# A Walk Through One Binder Design Run Against a VapC Family Toxin

The most distinctive residue of this site is an arginine. It sits in a loop beside an aspartate, so a strong positive and a strong negative charge stand at the edge of a surface that is otherwise mostly greasy. The target is a VapC family toxin of a type II toxin-antitoxin system, from unclassified Rhizobium. Toxins of this family are typically ribonucleases held in check by a partner antitoxin. The binder is a small helical protein of 87 residues.

The structures and the verdicts on binding below are all computed estimates of interface quality, and no experiment stands behind them.

Target sequence: MNYLVDTNVLIWMSMQSSRLSEEITGILESPDNTIWFSAISILEVAIKQSLKKADFNVDPSRLRVALIAEGYHELPVTGAHAVRVLDLPLIHRDPFDRLLVAQALCEDLIVMTADHAIADYPVQNLRV

Starting design: DESEALRASLSPDVAAVFQLLLDFVDYVKDLRAEGREGALSRRSAQIKFVVLADLLLEEARRDGVSEEQRRRIREAIRELARELFDQ

Structure prediction before any mutation:
């Protein structure tokens, strides 16, 4: 199975958060699955760090390197992904949610998310 | 409108990323007009704006847009930033 994690799941993975169940952790660690993270999530982390948000202490450069070293795959954001957003129903207006859904549809990935808004789109998803 | 003329001069891929940024700006403005600023904090709006602007500039770079077009894109980004976050 090919999964695309959203930014929150990615952060929880990096912090080994108890918010991730044993079932989800098993999926993330299984060699039968390919786990993707979007470059936009890394950019979001970098910007959150630069704005010195309270309780946010994640080094995006080290996070990216660690994820790749652990066998996770980085998905770049392309103009083709942006064009695909035009085909999405206007359910929610957050462009990050819409872009993540568009990436998953373009690349045939299952979105792993805790966000109810993403689950409302016509995309395969796994609620965490 | 100069923003519309600029978008018409860009490839479909670059124009689509530009439209994502414009849609986000409209979303933030609508939230403010509706009195719903709590739905998206100023700091979160800044983060998302910068991410979308960086994506636009990167897509323009990959597409090989002219130096003039790149300057106009940066100018448009600055104007949009002033609209959302001006003093």
């Amino acid at each position: 199975m090919n999964y695309l994690v959203d930014t929150n799941v990615l952060i929880w993975m990096s912090m080994q958060s108890s918010r991730l169940s044993e079932e989800i952790t098993g999926i993330l660690e299984s060699p039968d699955n390919t786990i993707w993270f979007s470059a936009i999530s890394i950019l979001e982390v970098a910007i959150k760090q630069s704005l010195k948000k309270a309780d946010f202490n994640v080094d995006p450069s080290r996070l990216r390197v660690a994820l790749i070293a652990e066998g996770y795959h980085e998905l770049p954001v392309t103009g083709a992904h942006a064009v695909r957003v035009l085909d999405l129903p206007l359910i929610h207006r957050d462009p990050f949610d819409r872009l993540l859904v568009a990436q998953a549809l373009c690349e045939d990935l299952i979105v792993m998310t805790a966000d109810h808004a993403i689950a409302d789109y016509p995309v395969q998803n796994l609620r965490v | 409108d100069e923003s519309e003329a600029l978008r018409a001069s860009l490839s479909p891929d670059v124009a689509a990323v530009f439209q994502l940024l414009l849609d986000f700006v409209d979303y933030v403005k609508d939230l403010r007009a509706e009195g719903r600023e709590g739905a998206l904090s100023r700091r979160s709006a800044q983060i998302k704006f910068v991410v979308l602007a960086d994506l636009l500039l990167e897509e323009a770079r990959r597409d090989g847009v002219s130096e003039e077009q790149r300057r106009r894109i940066r100018e448009a980004i600055r104007e949009l930033a002033r609209e959302l976050f001006d003093q």

The arginine is the target's Arg93, and its neighbor is Asp94. Around them lie the target's Ile40, Leu43, Ile47 and Leu51 on one side, Pro95, Phe96 and Leu99 close by, and Ala82, Val83, Val85 and Leu86 beyond Gly79. The starting design covered this surface with two helices, its second and third. From helix 2, binder Asp30 formed a salt bridge with target Arg93, and binder Ala16, Leu20 and Phe24 met the nonpolar surface. From helix 3, binder Lys48 formed a salt bridge with target Asp94, and binder Ile47, Val51, Leu52 and Leu55 supplied most of the greasy contact.

In each round, substitutions were made in the best design so far, called the reference. A variant ranked above it became the new reference; otherwise the reference stayed.

Round 1. L55M appeared detrimental to predicted binding, and the reference was kept. Residue 55 is in helix 3 of the binder, where Leu55 had rested against the target's Ile40, Leu43 and Val77. The model could not place Met55 with any confidence, so no contact could be assigned to it. Methionine is also nonpolar, but its unbranched chain is more flexible than leucine's. That flexibility may have made the side chain harder to settle among these three residues.

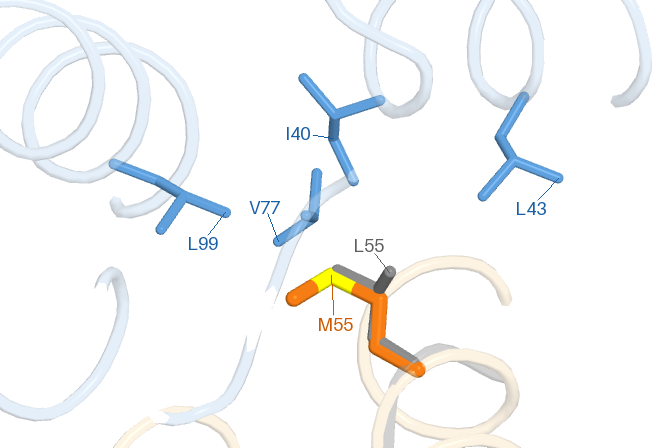
Close-up of L55M, with the old side chain in gray, the new one in orange and the target's Ile40, Leu43, Val77 and Leu99 in blue. Dashes in these pictures mark polar contacts in a single prediction; the text goes by what most predictions agree on, which may be fewer bonds.

Round 2. The S44E/I47L change seemed to help, and by a large predicted margin, so the double variant became the reference. Both positions are in helix 3 of the binder. Ser44 had made no lasting contact with the target, whereas Glu44 lay against target Leu51. Ile47 had touched the target's Ile47, Lys48 and Leu51; Leu47 kept the two nonpolar partners and lost the lysine. Other contacts thinned out: binder Val50 let go of target Ile47, and binder Val51 and Leu55 both let go of target Ile40. The longer side chain at 44 may have contributed by reaching Leu51, but the two substitutions arrived together, so the gain cannot be divided between them.

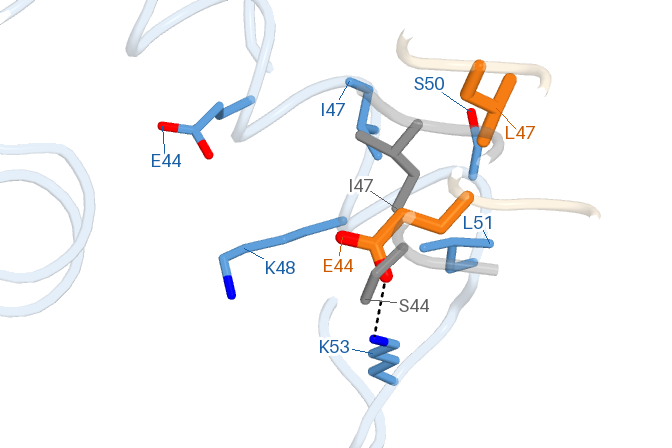
Close-up of S44E/I47L, showing the target's Glu44, Ile47, Lys48, Ser50, Leu51 and Lys53.

Round 3. According to the prediction, the E44T variant bound the target worse than the reference, which therefore stayed in place. The substitution returned to the position in helix 3 that had just been altered. Glu44 had lain along target Leu51, and Thr44 only grazed it. Threonine is shorter and carries no charge. Its smaller reach is the likelier explanation, since the contact with Leu51 was what visibly faded.

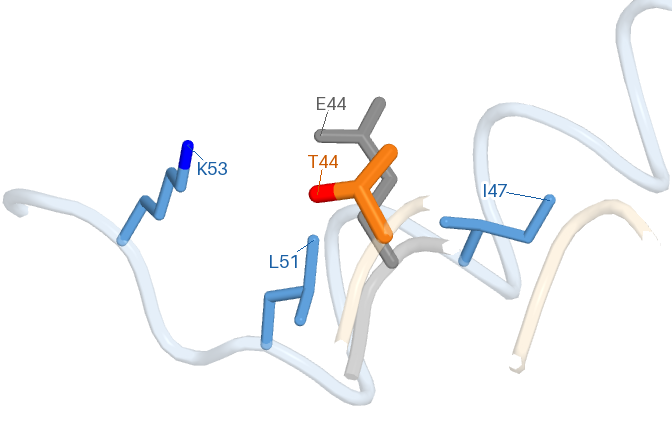
Close-up of E44T, showing the target's Ile47, Leu51 and Lys53.

Round 4. Swapped into the reference, the L47A change impaired predicted binding to the target, and it was not carried forward. Leu47 of the binder, in helix 3, had bridged the target's Ile47 and Leu51. Ala47 still met Ile47 but no longer reached Leu51. Alanine is nonpolar too, so the character of the contact was preserved while most of the side chain's bulk was removed. The probable cost was nonpolar surface left uncovered on the target.

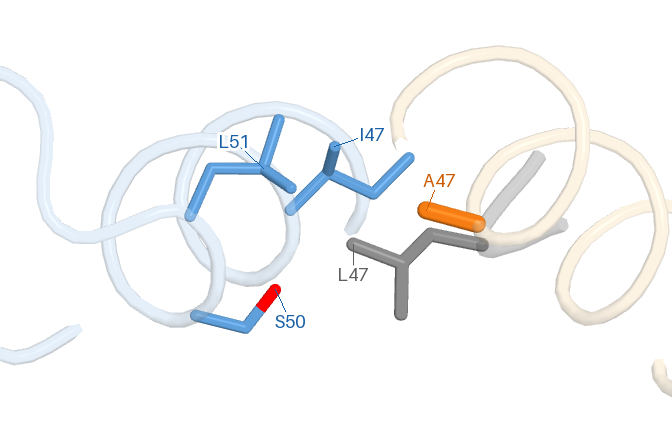
Close-up of L47A, showing the target's Ile47, Ser50 and Leu51.

Round 5. Consider E44R. Relative to the reference, the predicted affinity of this binder for the target was lowered, and the reference was retained. Arg44 is long enough to reach target Leu51, and it did, just as Glu44 had. Elsewhere, binder Val51 lost its contact with target Ile47. Losing Leu51 therefore cannot be the explanation here, as it could be for threonine. What changed most at position 44 was the charge, from negative to positive, and that reversal may have suited these surroundings poorly.

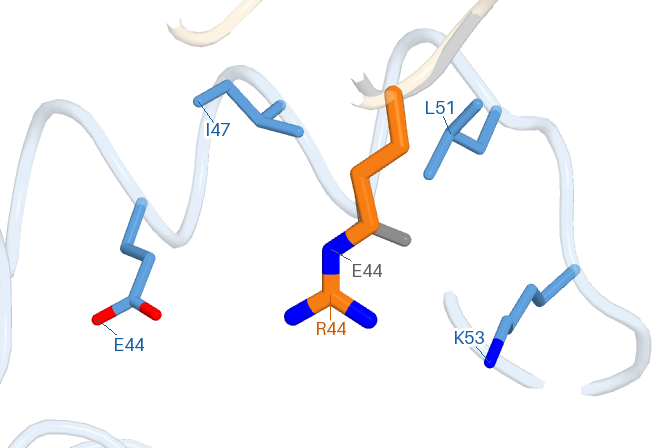
Close-up of E44R, showing the target's Glu44, Ile47, Leu51 and Lys53.

Round 6. With Y27W installed, the binder was predicted to prove a superior one, and it became the reference. Residue 27 is in helix 2, near the charged edge of the site. Tyr27 had touched only target Arg93. Trp27 covered Arg93, Asp94 and Pro95 together. Tryptophan has the larger aromatic surface, and that extra size probably let one side chain span the arginine and its two neighbors.

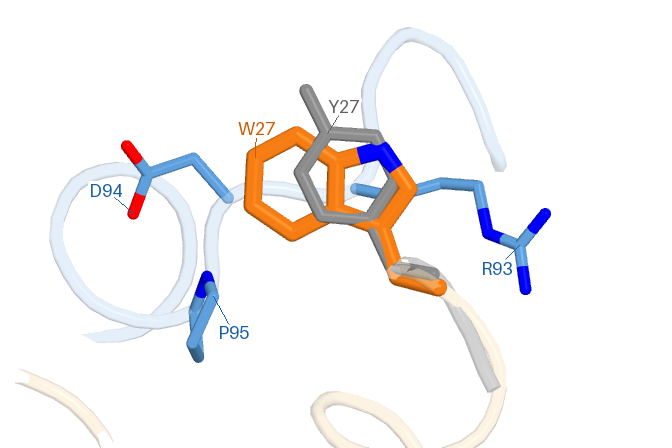
Close-up of Y27W, showing the target's Arg93, Asp94 and Pro95.

Round 7. E59K appeared strongly detrimental to predicted binding, and it was dropped. Glu59 is in helix 3 of the binder, where its side chain had formed a hydrogen bond to the backbone of target Gly79 and also rested against that residue. Lys59 made only a glancing contact with Gly79, and the hydrogen bond was gone. Glycine has no side chain to hold, so its backbone is the main thing it offers a binder. Losing that bond, along with the switch from negative to positive charge, plausibly accounts for the large drop.

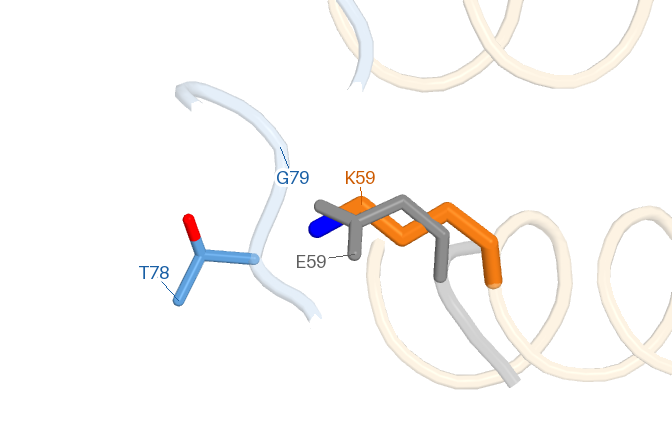
Close-up of E59K, showing the target's Thr78 and Gly79.

Round 8. The W27P change seemed to hurt, and severely in the prediction, so Trp27 remained in the reference. The tryptophan in helix 2 had covered the target's Arg93, Asp94 and Pro95. Pro27 had no reliably modelled position, and none of those contacts could be credited to it. Proline is small and not aromatic, so the broad surface that had spanned the three residues was lost. Proline also tends to disrupt a helix, although the contacts alone cannot show whether that happened here.

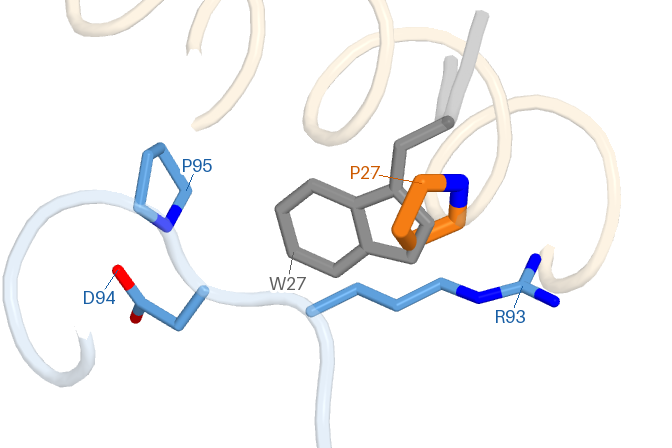
Close-up of W27P, showing the target's Arg93, Asp94 and Pro95.

Round 9. According to the prediction, the L20F variant bound the target far worse than the reference, which was left unchanged. Leu20 sits in helix 2 of the binder and had touched the target's Ala82, Val85 and Leu99. Phe20 kept Val85 and Leu99, lost Ala82 and gained Pro95. By contacts alone this was an even trade, so the list does not explain so large a loss. One possibility is that the bulkier aromatic ring fitted poorly in a space that leucine had filled.

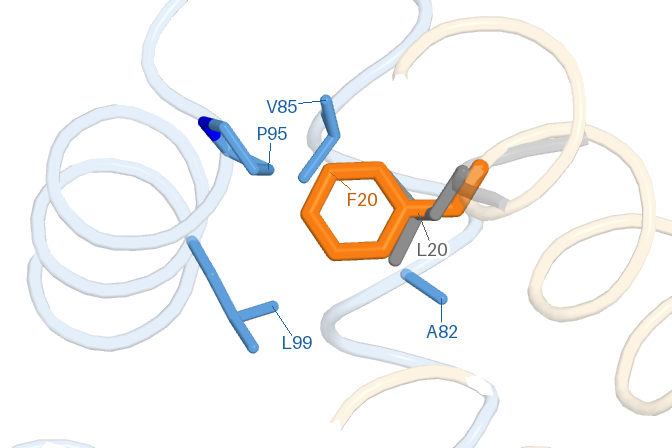
Close-up of L20F, showing the target's Ala82, Val85, Pro95 and Leu99.

Round 10. Swapped into the reference, the D26E change did not noticeably alter predicted binding to the target, and it was not carried forward. Asp26 is in helix 2, next to Trp27, and had made only slight contact with target Arg93. Glu26 did the same. The two side chains carry the same negative charge and differ by a single carbon in length. With the charge preserved and so little contact at stake, a neutral result is unsurprising.

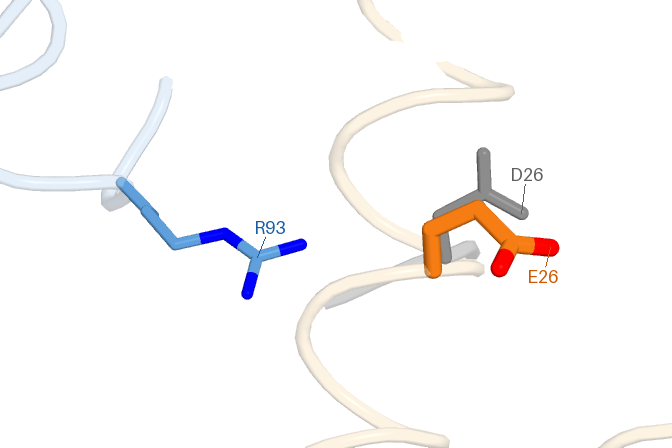
Close-up of D26E, showing the target's Arg93.

Round 11. Consider D13E. Relative to the reference, the predicted affinity of this binder for the target was raised, and the variant became the new reference. Residue 13 is in helix 2, facing target Gly79. Both Asp13 and Glu13 rested against that glycine, so the direct contact was the same in kind. The one listed gain was nearby, where binder Ala16 now also met target Leu86. Glutamate is slightly longer at the same charge, which may have helped, but the contacts give only a thin explanation.

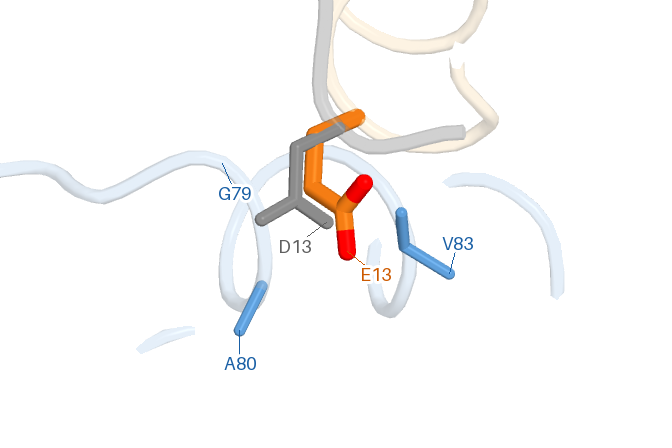
Close-up of D13E, showing the target's Gly79, Ala80 and Val83.

Round 12. With E59T installed, the binder was predicted to prove a far inferior one, and Glu59 was kept. This was the second substitution at that position in helix 3. The hydrogen bond from Glu59 to the backbone of target Gly79 disappeared, and Thr59 made no dependable contact with the target. Binder Leu55 did pick up target Val77, without rescuing the prediction. Threonine is polar and can form hydrogen bonds, but it is shorter than glutamate and probably could not reach. Lysine was long enough but had the opposite charge, so length and charge may both matter here.

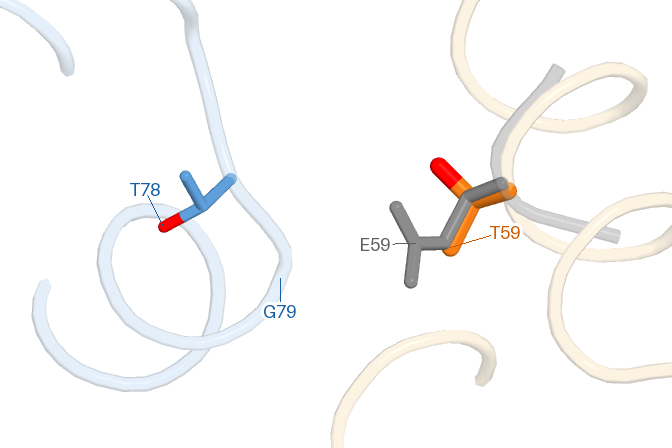
Close-up of E59T, showing the target's Thr78 and Gly79.

Round 13. V17F appeared beneficial to predicted binding, and it was carried forward into the reference. Residue 17 is in helix 2, beside Ala16. Val17 had only brushed target Ala82. Phe17 lay against the target's Val77, Thr78, Gly79 and Ala82. The larger aromatic side chain probably covered a stretch of the target's surface that valine was too short to reach.

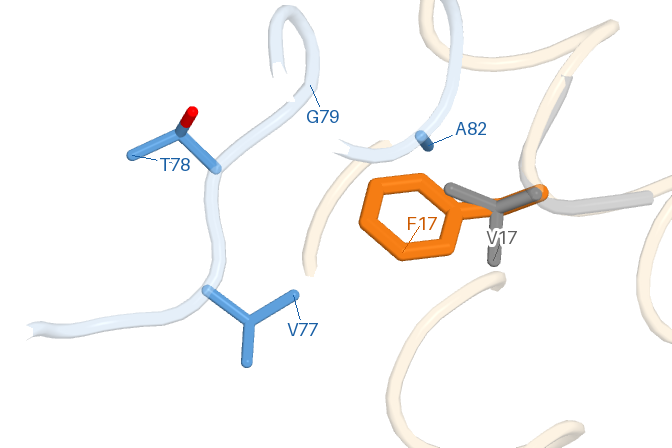
Close-up of V17F, showing the target's Val77, Thr78, Gly79 and Ala82.

Round 14. The A16V change seemed to hurt, with a large predicted loss, so the reference kept its alanine. Ala16, in helix 2, had touched the target's Ala82, Val83 and Leu86, and Val16 touched the same three. The differences lay around it: binder Phe17 lost target Gly79, and binder Gln19 lost target Leu86, while binder Leu52 gained target Phe96. Valine is only modestly larger than alanine, but the added bulk may have pushed the neighboring contacts out of place.

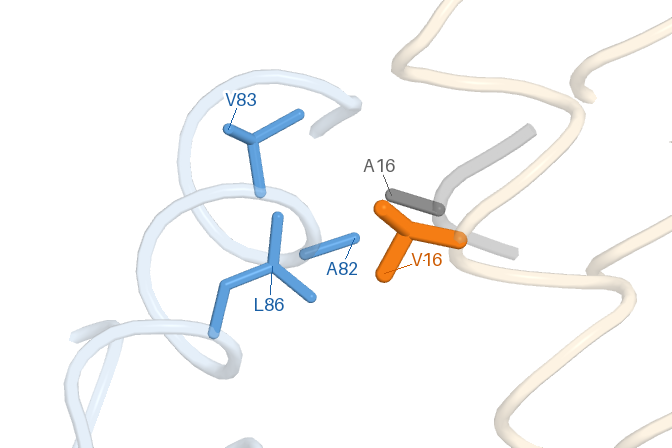
Close-up of A16V, showing the target's Ala82, Val83 and Leu86.

Round 15. According to the prediction, the E44H variant bound the target about as well as the reference, with no clear difference, and the reference stayed. His44, in helix 3, lay against target Leu51 as Glu44 had. Binder Lys48 gained a salt bridge with the target's own Glu44, and binder Leu52 gained target Phe96, yet neither addition moved the verdict. A negative charge therefore does not seem essential at this position. Histidine is big enough to reach Leu51, and it is usually mostly uncharged near neutral pH, unlike the arginine tried earlier.

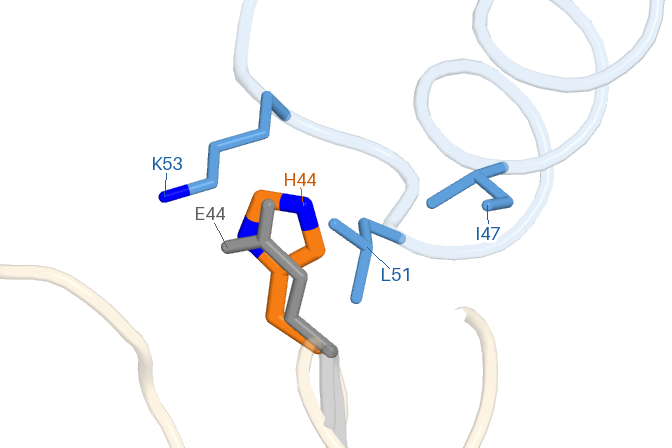
Close-up of E44H, showing the target's Ile47, Leu51 and Lys53.

Round 16. Swapped into the reference, the R42P change did not appreciably alter predicted binding to the target, and it was not adopted. Arg42 is in helix 3, just before Arg43, and had no lasting contact with the target. Pro42 had none either. A large, charged side chain was replaced by a small, nonpolar one, but there was no contact to lose, which probably explains the neutral result.

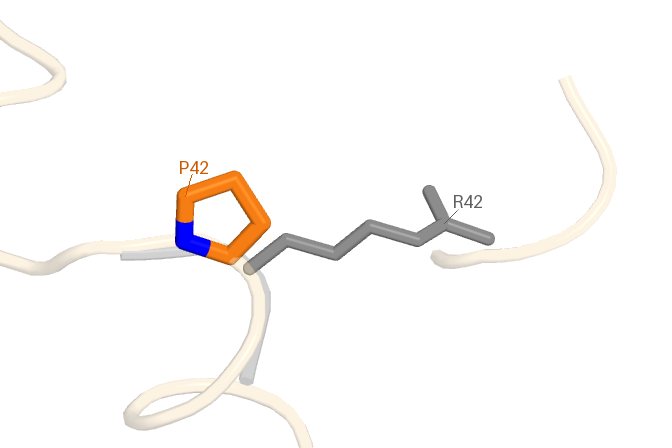
Close-up of R42P, where no target residue is close enough to be drawn.

Round 17. Consider L52I. Relative to the reference, the predicted affinity of this binder for the target was neither raised nor lowered to any clear degree, and Leu52 was kept. Residue 52 is in helix 3, where leucine had rested against target Pro95. Isoleucine did the same. The two side chains are equally nonpolar and contain the same number of atoms, so keeping this single contact may have been enough.

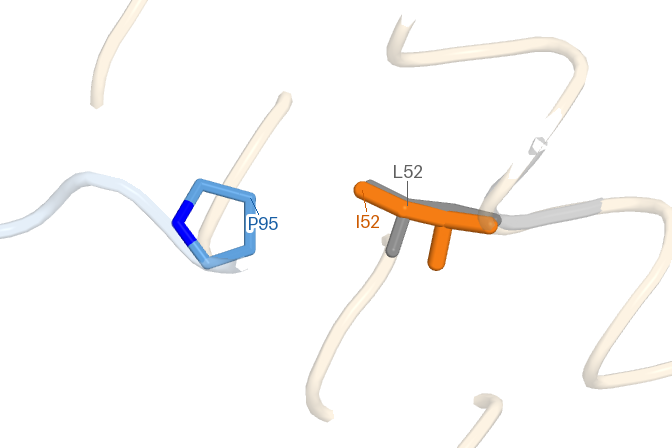
Close-up of L52I, showing the target's Pro95.

The best design overall was the reference left after round 13. It carries D13E, V17F, Y27W, S44E and I47L, and it was predicted to be far better than the starting design.

Final design: DESEALRASLSPEVAAFFQLLLDFVDWVKDLRAEGREGALSRREAQLKFVVLADLLLEEARRDGVSEEQRRRIREAIRELARELFDQ

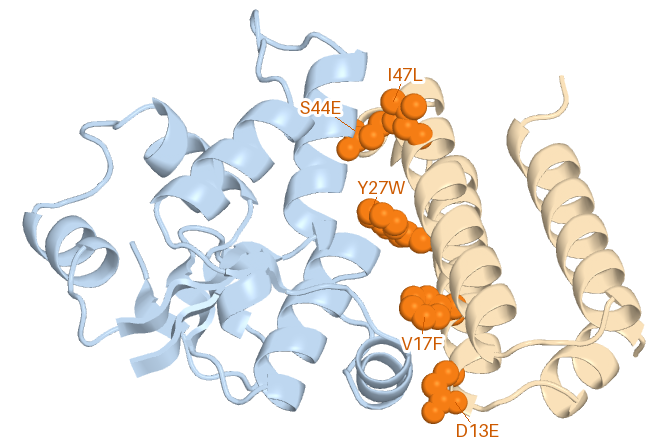
The whole final complex, with the target in pale blue, the binder in pale orange and the side chains that differ from the start shown as orange spheres.

What this target wants from a binder, as far as the predictions go, is a pair of helices that cover its greasy surface closely and answer its few polar features precisely.

On helix 2, the predictions favor broad aromatic side chains at two positions: tryptophan at 27, over the target's Arg93, Asp94 and Pro95, and phenylalanine at 17, over Val77 through Gly79 and Ala82. Size did not help everywhere, however. Position 16 favored alanine over valine, and position 20 favored leucine over phenylalanine. Position 13 favored glutamate over aspartate, for reasons the contacts leave mostly open.

On helix 3, position 47 favored leucine over alanine, to cover the target's Ile47 and Leu51. Position 44 accepted glutamate or histidine, both of which reached Leu51, and disfavored threonine and arginine. Whether glutamate at 44 or leucine at 47 drove the early gain remains unknown. Position 55 favored leucine over methionine. Position 59 favored glutamate strongly over lysine and threonine, although its bond to Gly79 is not among the contacts listed for the final model, so its role is less settled than the size of those losses suggests.

The final model also keeps two salt bridges, from binder Asp30 to target Arg93 and from binder Lys48 to target Asp94. Neither residue was ever substituted, so their importance is a reasonable expectation rather than something these rounds tested. Positions 26, 42 and 52 tolerated the single substitution tried at each.

The predictions advise against proline at 27, extra bulk at 16 or 20, a positive charge at 44 or 59, and side chains too short to reach their partners at 44, 47 or 59.